Interviewer: How does a small helical protein grip a surface that mixes greasy side chains with charged ones? That is the problem posed by this site on a DUF4325 domain-containing protein from Cytophagales.

The target sequence is: MQTITLSEYGRVISESELGNQILEDINAMLIDNESIIIDFTDVISMATFCSKQIFGQLYISMTPQDFFKRITIKNASEDMRIIVRLGIEKALDDQS

The starting minibinder, 63 residues long, is: MSILEQLQSAKTLEEGFEIFKELSKKYPELKKIYDRFSKDLSPSKAYKKALLYYMFKVYPEFQ

Designer: It has to cover the nonpolar groups without stranding the polar ones. Every structure and outcome here is computed, with nothing measured in an assay. The binder's fourth helix supplies most of the starting contacts, along the target's Y59, P64, F68 and L92, with R85 and D93 nearby. Each trial edits the template, meaning the best binder so far.

Interviewer: The first trial has L to F at position 13 and K to Y at position 48. L13 rests on the target's P64; K48 touches its P64 and L92 and hydrogen-bonds with Y59 and Q95. What happens to affinity?

Designer: Predicted affinity falls sharply. Y48 keeps most of those contacts but loses the Q95 bond, and the binder's F13 and Y47 both leave P64. The added rings may crowd that patch.

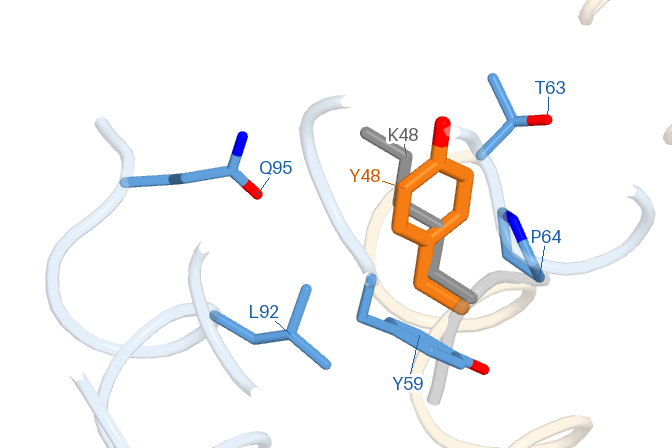
K to Y at position 48 near the target's Y59, P64, L92 and Q95, with the old side chain gray, the new one orange and target residues blue. These views use one predicted model apiece and draw its polar contacts as dashes; the description keeps to bonds found in a majority of the models.

Interviewer: Take L to V at position 4 and Y to Q at position 47. L4 touches the target's F68; Y47 covers its P64 and hydrogen-bonds to Q65. Is recognition compromised?

Designer: Yes, severely in the prediction, which finds no reliable placement for the binder. Both edits remove nonpolar surface, a possible cause.

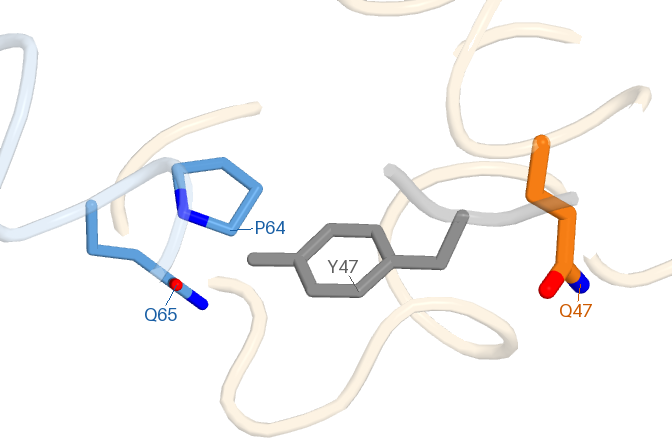
Y to Q at position 47, with the target's P64 and Q65.

Interviewer: Do Q to R at position 8 and T to E at position 12 enhance binding? Q8 lies against the target's K69, and T12 has a backbone hydrogen bond with its Q65.

Designer: No, predicted binding drops. E12 keeps that bond and R8 makes a backbone bond with K69. Arginine beside lysine could be unfavorable, but the contacts give no clear explanation.

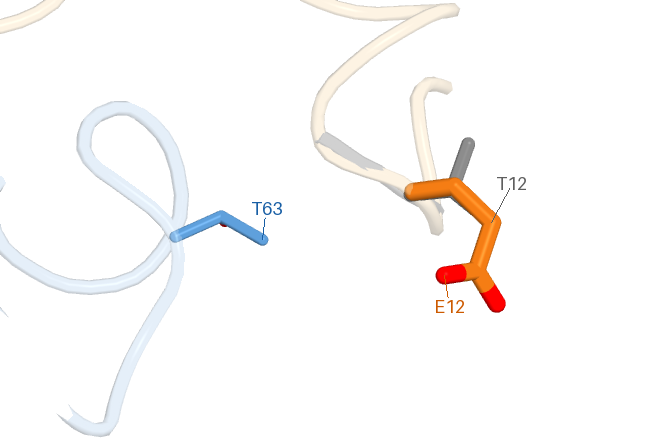
T to E at position 12, with the target's T63.

Interviewer: Next come L to I at position 4 and L to P at position 51. Both leucines touch the target's F68, and L51 also meets P64. Does it bind better?

Designer: It is predicted to bind far worse, with no dependable pose. Proline lacks the amide hydrogen a helix needs, so it may distort the main binding helix.

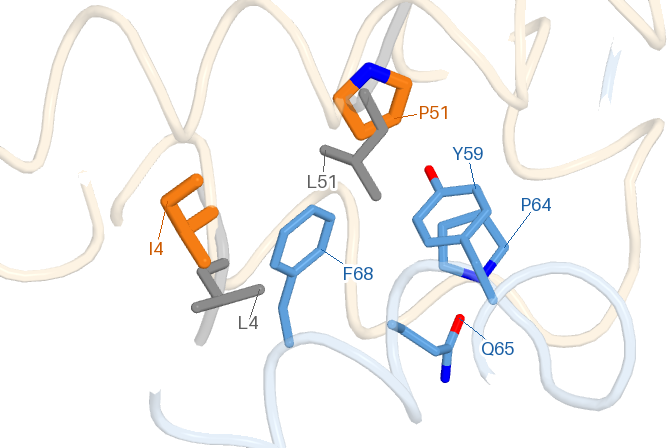
L to P at position 51 and L to I at position 4, with the target's P64 and F68.

Interviewer: With L to I at position 7, which grazes the target's Q65, and L to A at position 51, over its P64 and F68, does the hold change?

Designer: Yes, the modelled hold weakens. I7 still only grazes Q65. A51 keeps both partners, but the binder's F56 loses F68, suggesting that alanine underfills this nonpolar cluster.

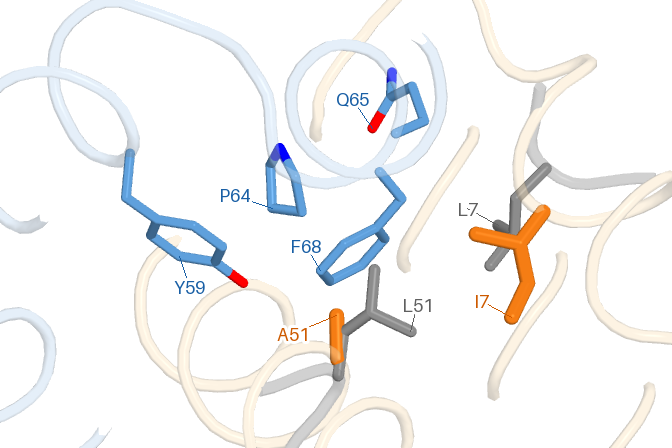
L to A at position 51 and L to I at position 7, with the target's P64, Q65 and F68.

Interviewer: What do L to Y at position 7 and A to N at position 10 do to affinity? Both old residues skim the target's Q65, and A10 also its D66.

Designer: They reduce predicted affinity. Y7 reaches Q65 and F68, while N10 just brushes K69. The binder shifts, and its L4, Q8 and T12 lose contacts, which probably outweighs the gain.

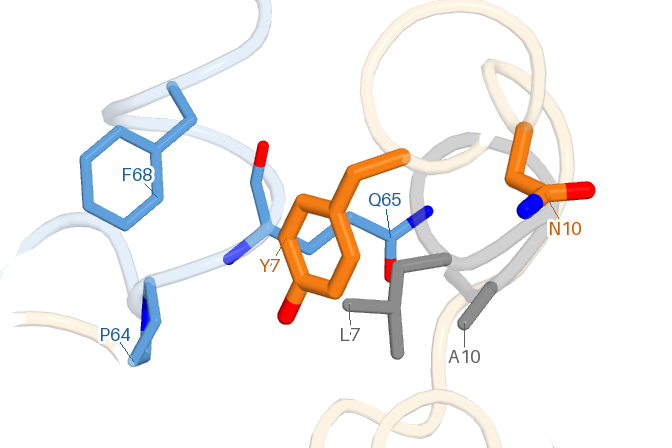
L to Y at position 7 and A to N at position 10, with the target's Q65 and F68.

Interviewer: Consider T to Q at position 12, bonded to the target's Q65, and K to I at position 48, which spans its Y59, P64, L92 and Q95. Does recognition suffer?

Designer: Yes, greatly in the model, and no convincing complex emerges. Like tyrosine earlier, isoleucine lacks lysine's flexible stem and charged tip, which may both matter here.

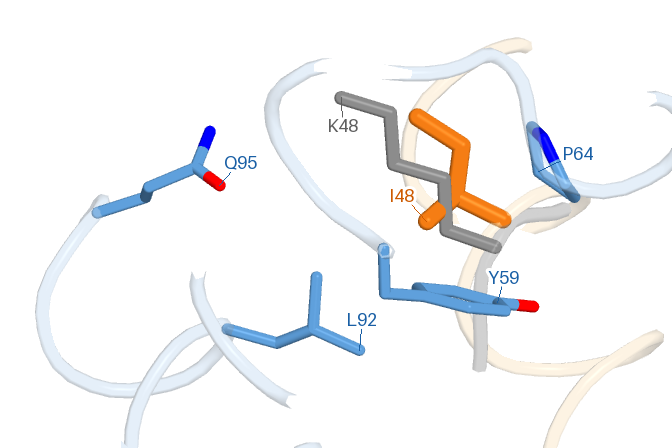
K to I at position 48, with the target's Y59, P64, L92 and Q95.

Interviewer: Now Q to N at position 8, against the target's K69, and K to R at position 49, which touches its L92 and salt-bridges D93. Is binding enhanced?

Designer: Yes, predicted binding improves, and this becomes the template. Both residues keep their partners, while the binder's K45 loses its hydrogen bonds to the target's backbone. Arginine's broad charged group may suit D93 better, though the contacts don't show why the pair wins.

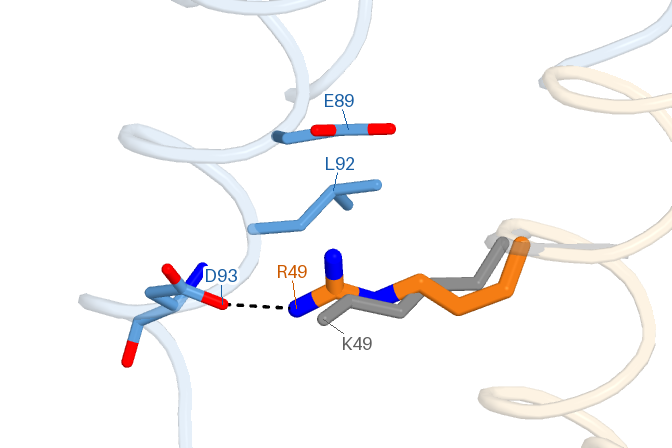
K to R at position 49, with the target's E89, L92 and D93.

Interviewer: Does it bind better with N to D at position 8 and Y to W at position 47? N8 meets the target's K69, and Y47 its P64 and Q65.

Designer: No, it is expected to bind worse. D8 gains a salt bridge to K69, but W47 keeps P64 without the Q65 hydrogen bond, and the binder's K48 leaves L92. Tyrosine's hydroxyl may be worth more than a larger ring.

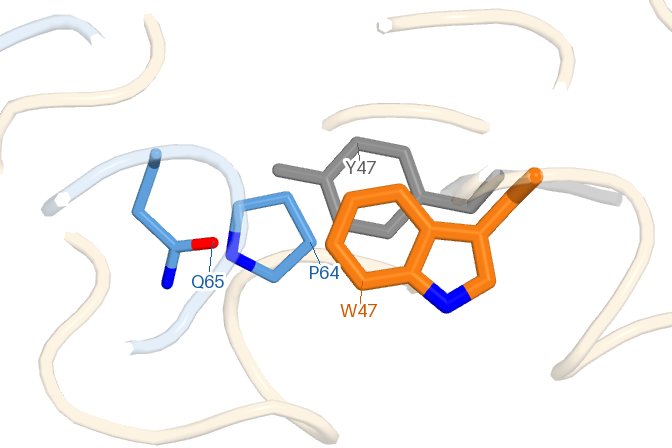
Y to W at position 47, with the target's P64 and Q65.

Interviewer: Suppose A to E at position 10, now resting on the target's Q65, and L to V at position 51, on its P64 and F68. Any difference in hold?

Designer: Yes, a large predicted loss. E10 pairs with the target's K69 but also approaches its like-charged E34. V51 keeps both partners, yet valine is shorter and less suited to helices. Either edit could be responsible.

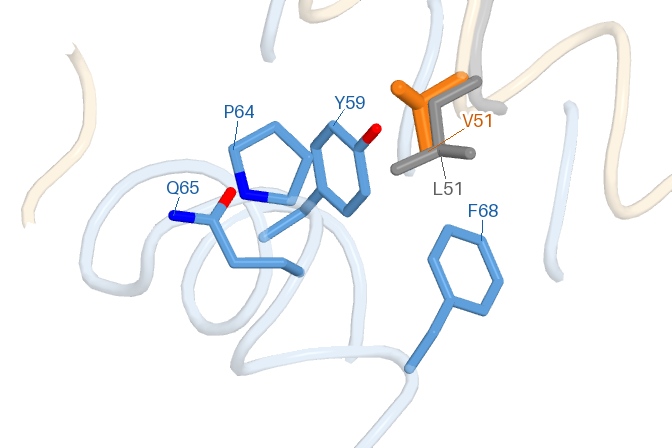
L to V at position 51, with the target's P64 and F68.

Interviewer: How does affinity respond to Y to N at position 47 and F to Q at position 56? Y47 contacts the target's P64 and Q65; F56 sits among its F68, V84, R85 and I88, with a backbone bond to R81.

Designer: Computed affinity drops steeply, and the pose is unreliable. Small amides presumably cannot cover the nonpolar surfaces that the rings did.

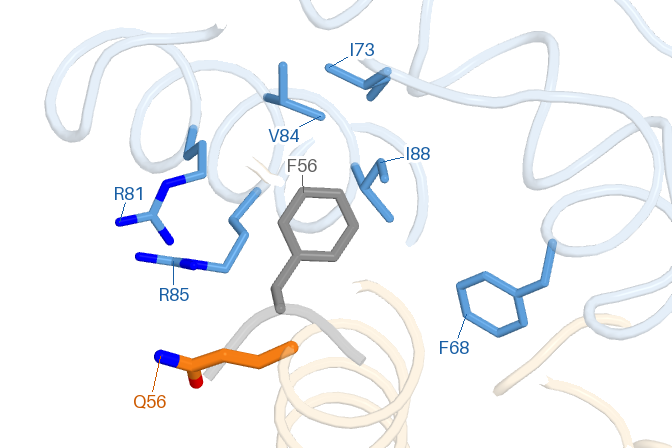
F to Q at position 56, with the target's F68, V84, R85 and I88.

Interviewer: Do L to E at position 7 and T to Q at position 12 compromise recognition? Both old residues contact the target's Q65.

Designer: Yes, predicted recognition is much poorer. Neither replacement keeps a stable contact, and the binder's L4, A10 and L13 lose theirs. This part of the binder seems to come unseated.

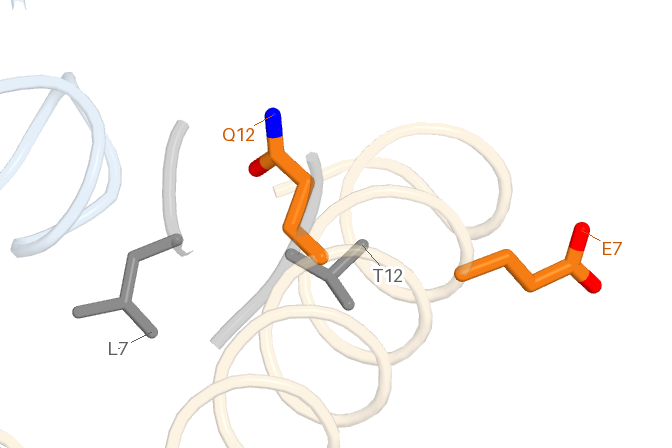
T to Q at position 12 and L to E at position 7, with the old binder laid onto the new pose and no target residue close enough to draw.

Interviewer: Another trial has L to F at position 51, on the target's P64 and F68, and F to D at position 56, in its patch around V84. Do they enhance binding?

Designer: No, modelled binding is greatly reduced. D56 salt-bridges R85, but neither new residue touches F68. A charge pair apparently cannot repay that lost packing.

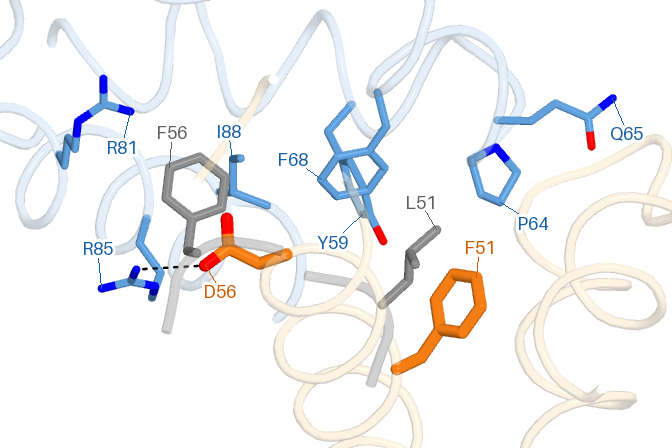
F to D at position 56 and L to F at position 51, with the target's P64, F68 and R85.

Interviewer: Is binding better with L to F at position 13, on the target's P64, and Q to N at position 63, which brushes its I73 and K74?

Designer: No, worse in the prediction. F13 reaches the target's Y59, P64 and L92, and N63 skims R81. But the pose moves, and the binder's L4, A10 and T12 lose contacts. The ring may again be too bulky for the original fit.

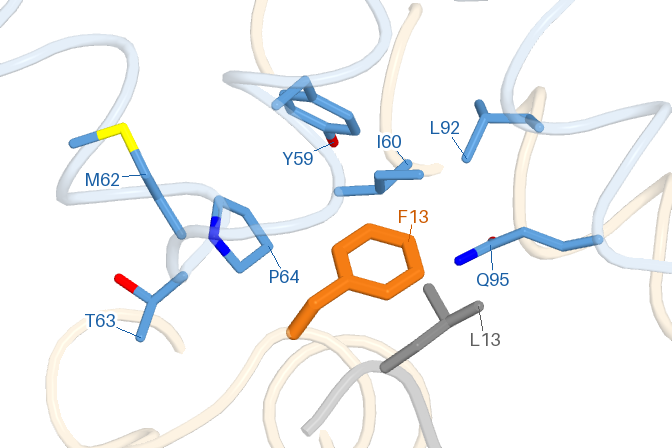
L to F at position 13, with the old binder laid onto the new pose and the target's Y59, P64 and L92.

Interviewer: With A to V at position 10, on the target's Q65, and L to M at position 52, against its Y59 and I88, does the grip change?

Designer: Yes, the predicted grip loosens. M52 adds R85, E89 and a backbone bond with Y59, while V10 nearly leaves Q65. More contacts need not mean a better fit, and these don't settle the cause.

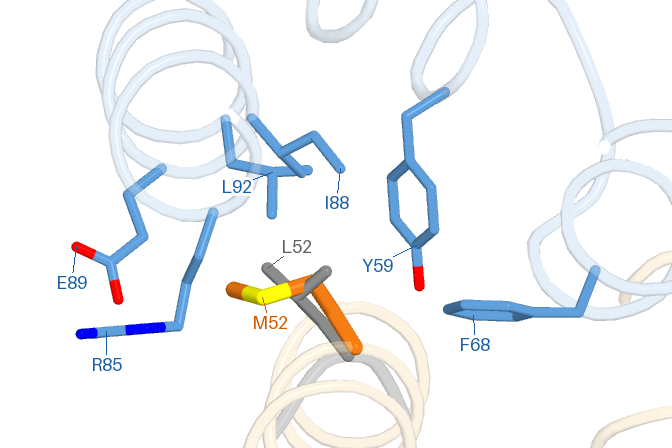
L to M at position 52, with the target's Y59, R85, I88 and E89.

Interviewer: What about affinity after Y to L at position 47, at the target's P64 and Q65, and F to D at position 56, among its F68, V84, R85 and I88?

Designer: Predicted affinity is far lower, without a trustworthy pose. Leucine cannot offer tyrosine's hydrogen bond, and burying aspartate in a greasy patch is probably costly.

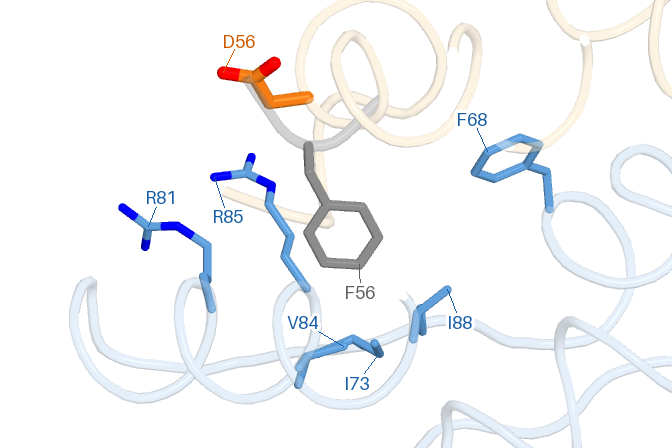
F to D at position 56, with the target's F68, V84, R85 and I88.

Interviewer: Take A to G at position 10, touching the target's Q65, and K to E at position 57, beside its like-charged R85. Is recognition compromised?

Designer: No, predicted recognition improves, and both edits join the template. E57 salt-bridges R85, plausibly turning repulsion into attraction. G10 makes a backbone bond with Q65, perhaps helped by glycine's flexibility. The binder's N8 also reaches F68 as L4 leaves it. Neither edit can take sole credit.

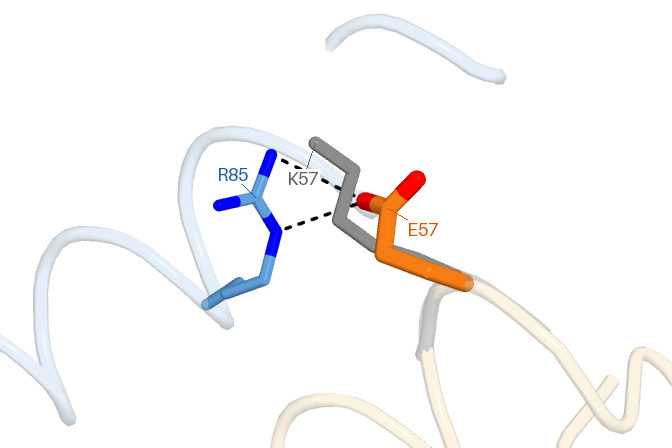
K to E at position 57, with the target's R85.

Interviewer: Do L to S at position 7 and Y to L at position 47 enhance binding? L7 grazes the target's Q65, while Y47 bonds to it and covers P64.

Designer: No, computed binding falls heavily. Neither new residue holds a lasting contact, and the binder's N8 and G10 lose theirs. Tyrosine may help anchor this region, although serine could also contribute to the loss.

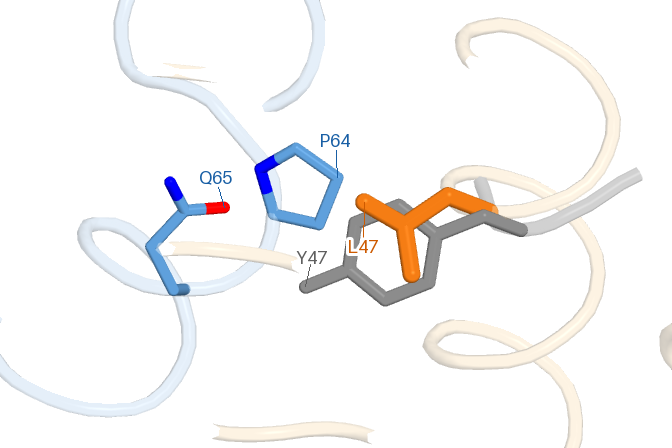
Y to L at position 47, with the target's P64 and Q65.

Interviewer: Does it bind better with N to Q at position 8, against the target's F68 and K69, and K to M at position 45, which only skims its Q95 and S96?

Designer: Yes, predicted binding rises, and both edits are kept. The restored Q8 retains those partners and hydrogen-bonds to F68's backbone. M45 lies against L92 and Q95. Glutamine's reach and methionine's nonpolar chain could each help.

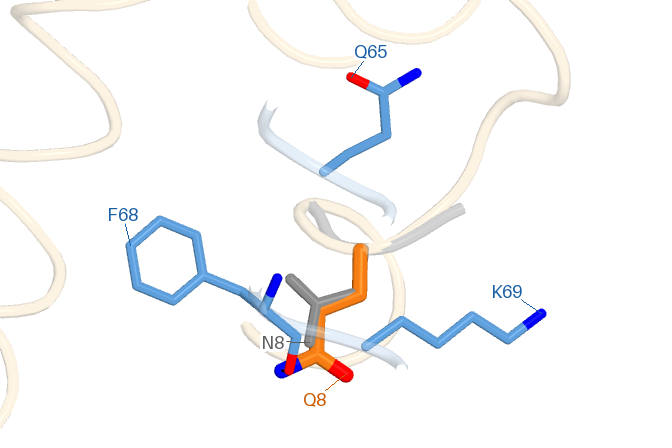
N to Q at position 8, with the target's Q65, F68 and K69.

Interviewer: Which design is best overall?

Designer: That last template, predicted to bind far better than the start, with a confidently modelled interface. It differs by G10, M45, R49 and E57.

Its sequence is: MSILEQLQSGKTLEEGFEIFKELSKKYPELKKIYDRFSKDLSPSMAYKRALLYYMFEVYPEFQ

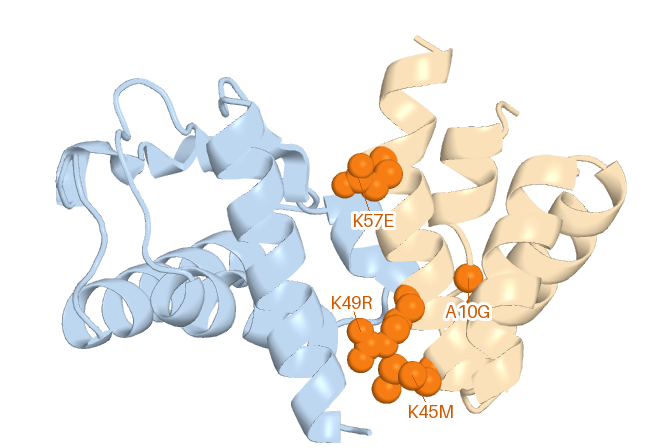
The whole final complex, with the target pale blue, the binder pale orange and side chains that differ from the start as orange spheres.

Interviewer: So what does this target want from a binder?

Designer: The predictions favor a nonpolar center on the fourth helix. The binder's L51, M55 and F56 cover the target's F68, with F56 extending to V84, and L52 meets Y59 and I88. Binder positions 47 and 48 need to combine packing with hydrogen bonding: tyrosine for the target's P64 and Q65, lysine for its L92 and Q95.

Around that center, they favor complementary charges, with the binder's R49 facing D93 and E57 facing R85, plus methionine at 45 against L92. The binder's G10 and T12 make backbone bonds with Q65, L13 rests on P64, and a neutral amide at 8 suits F68 and K69.

Since the edits come in pairs, individual effects remain inferences. Still, the predictions argue against proline or a change of size at binder position 51, polar residues at 56, replacing Y47 or K48, extra bulk at 10, 12 or 13, and gaining a salt bridge at the expense of central packing.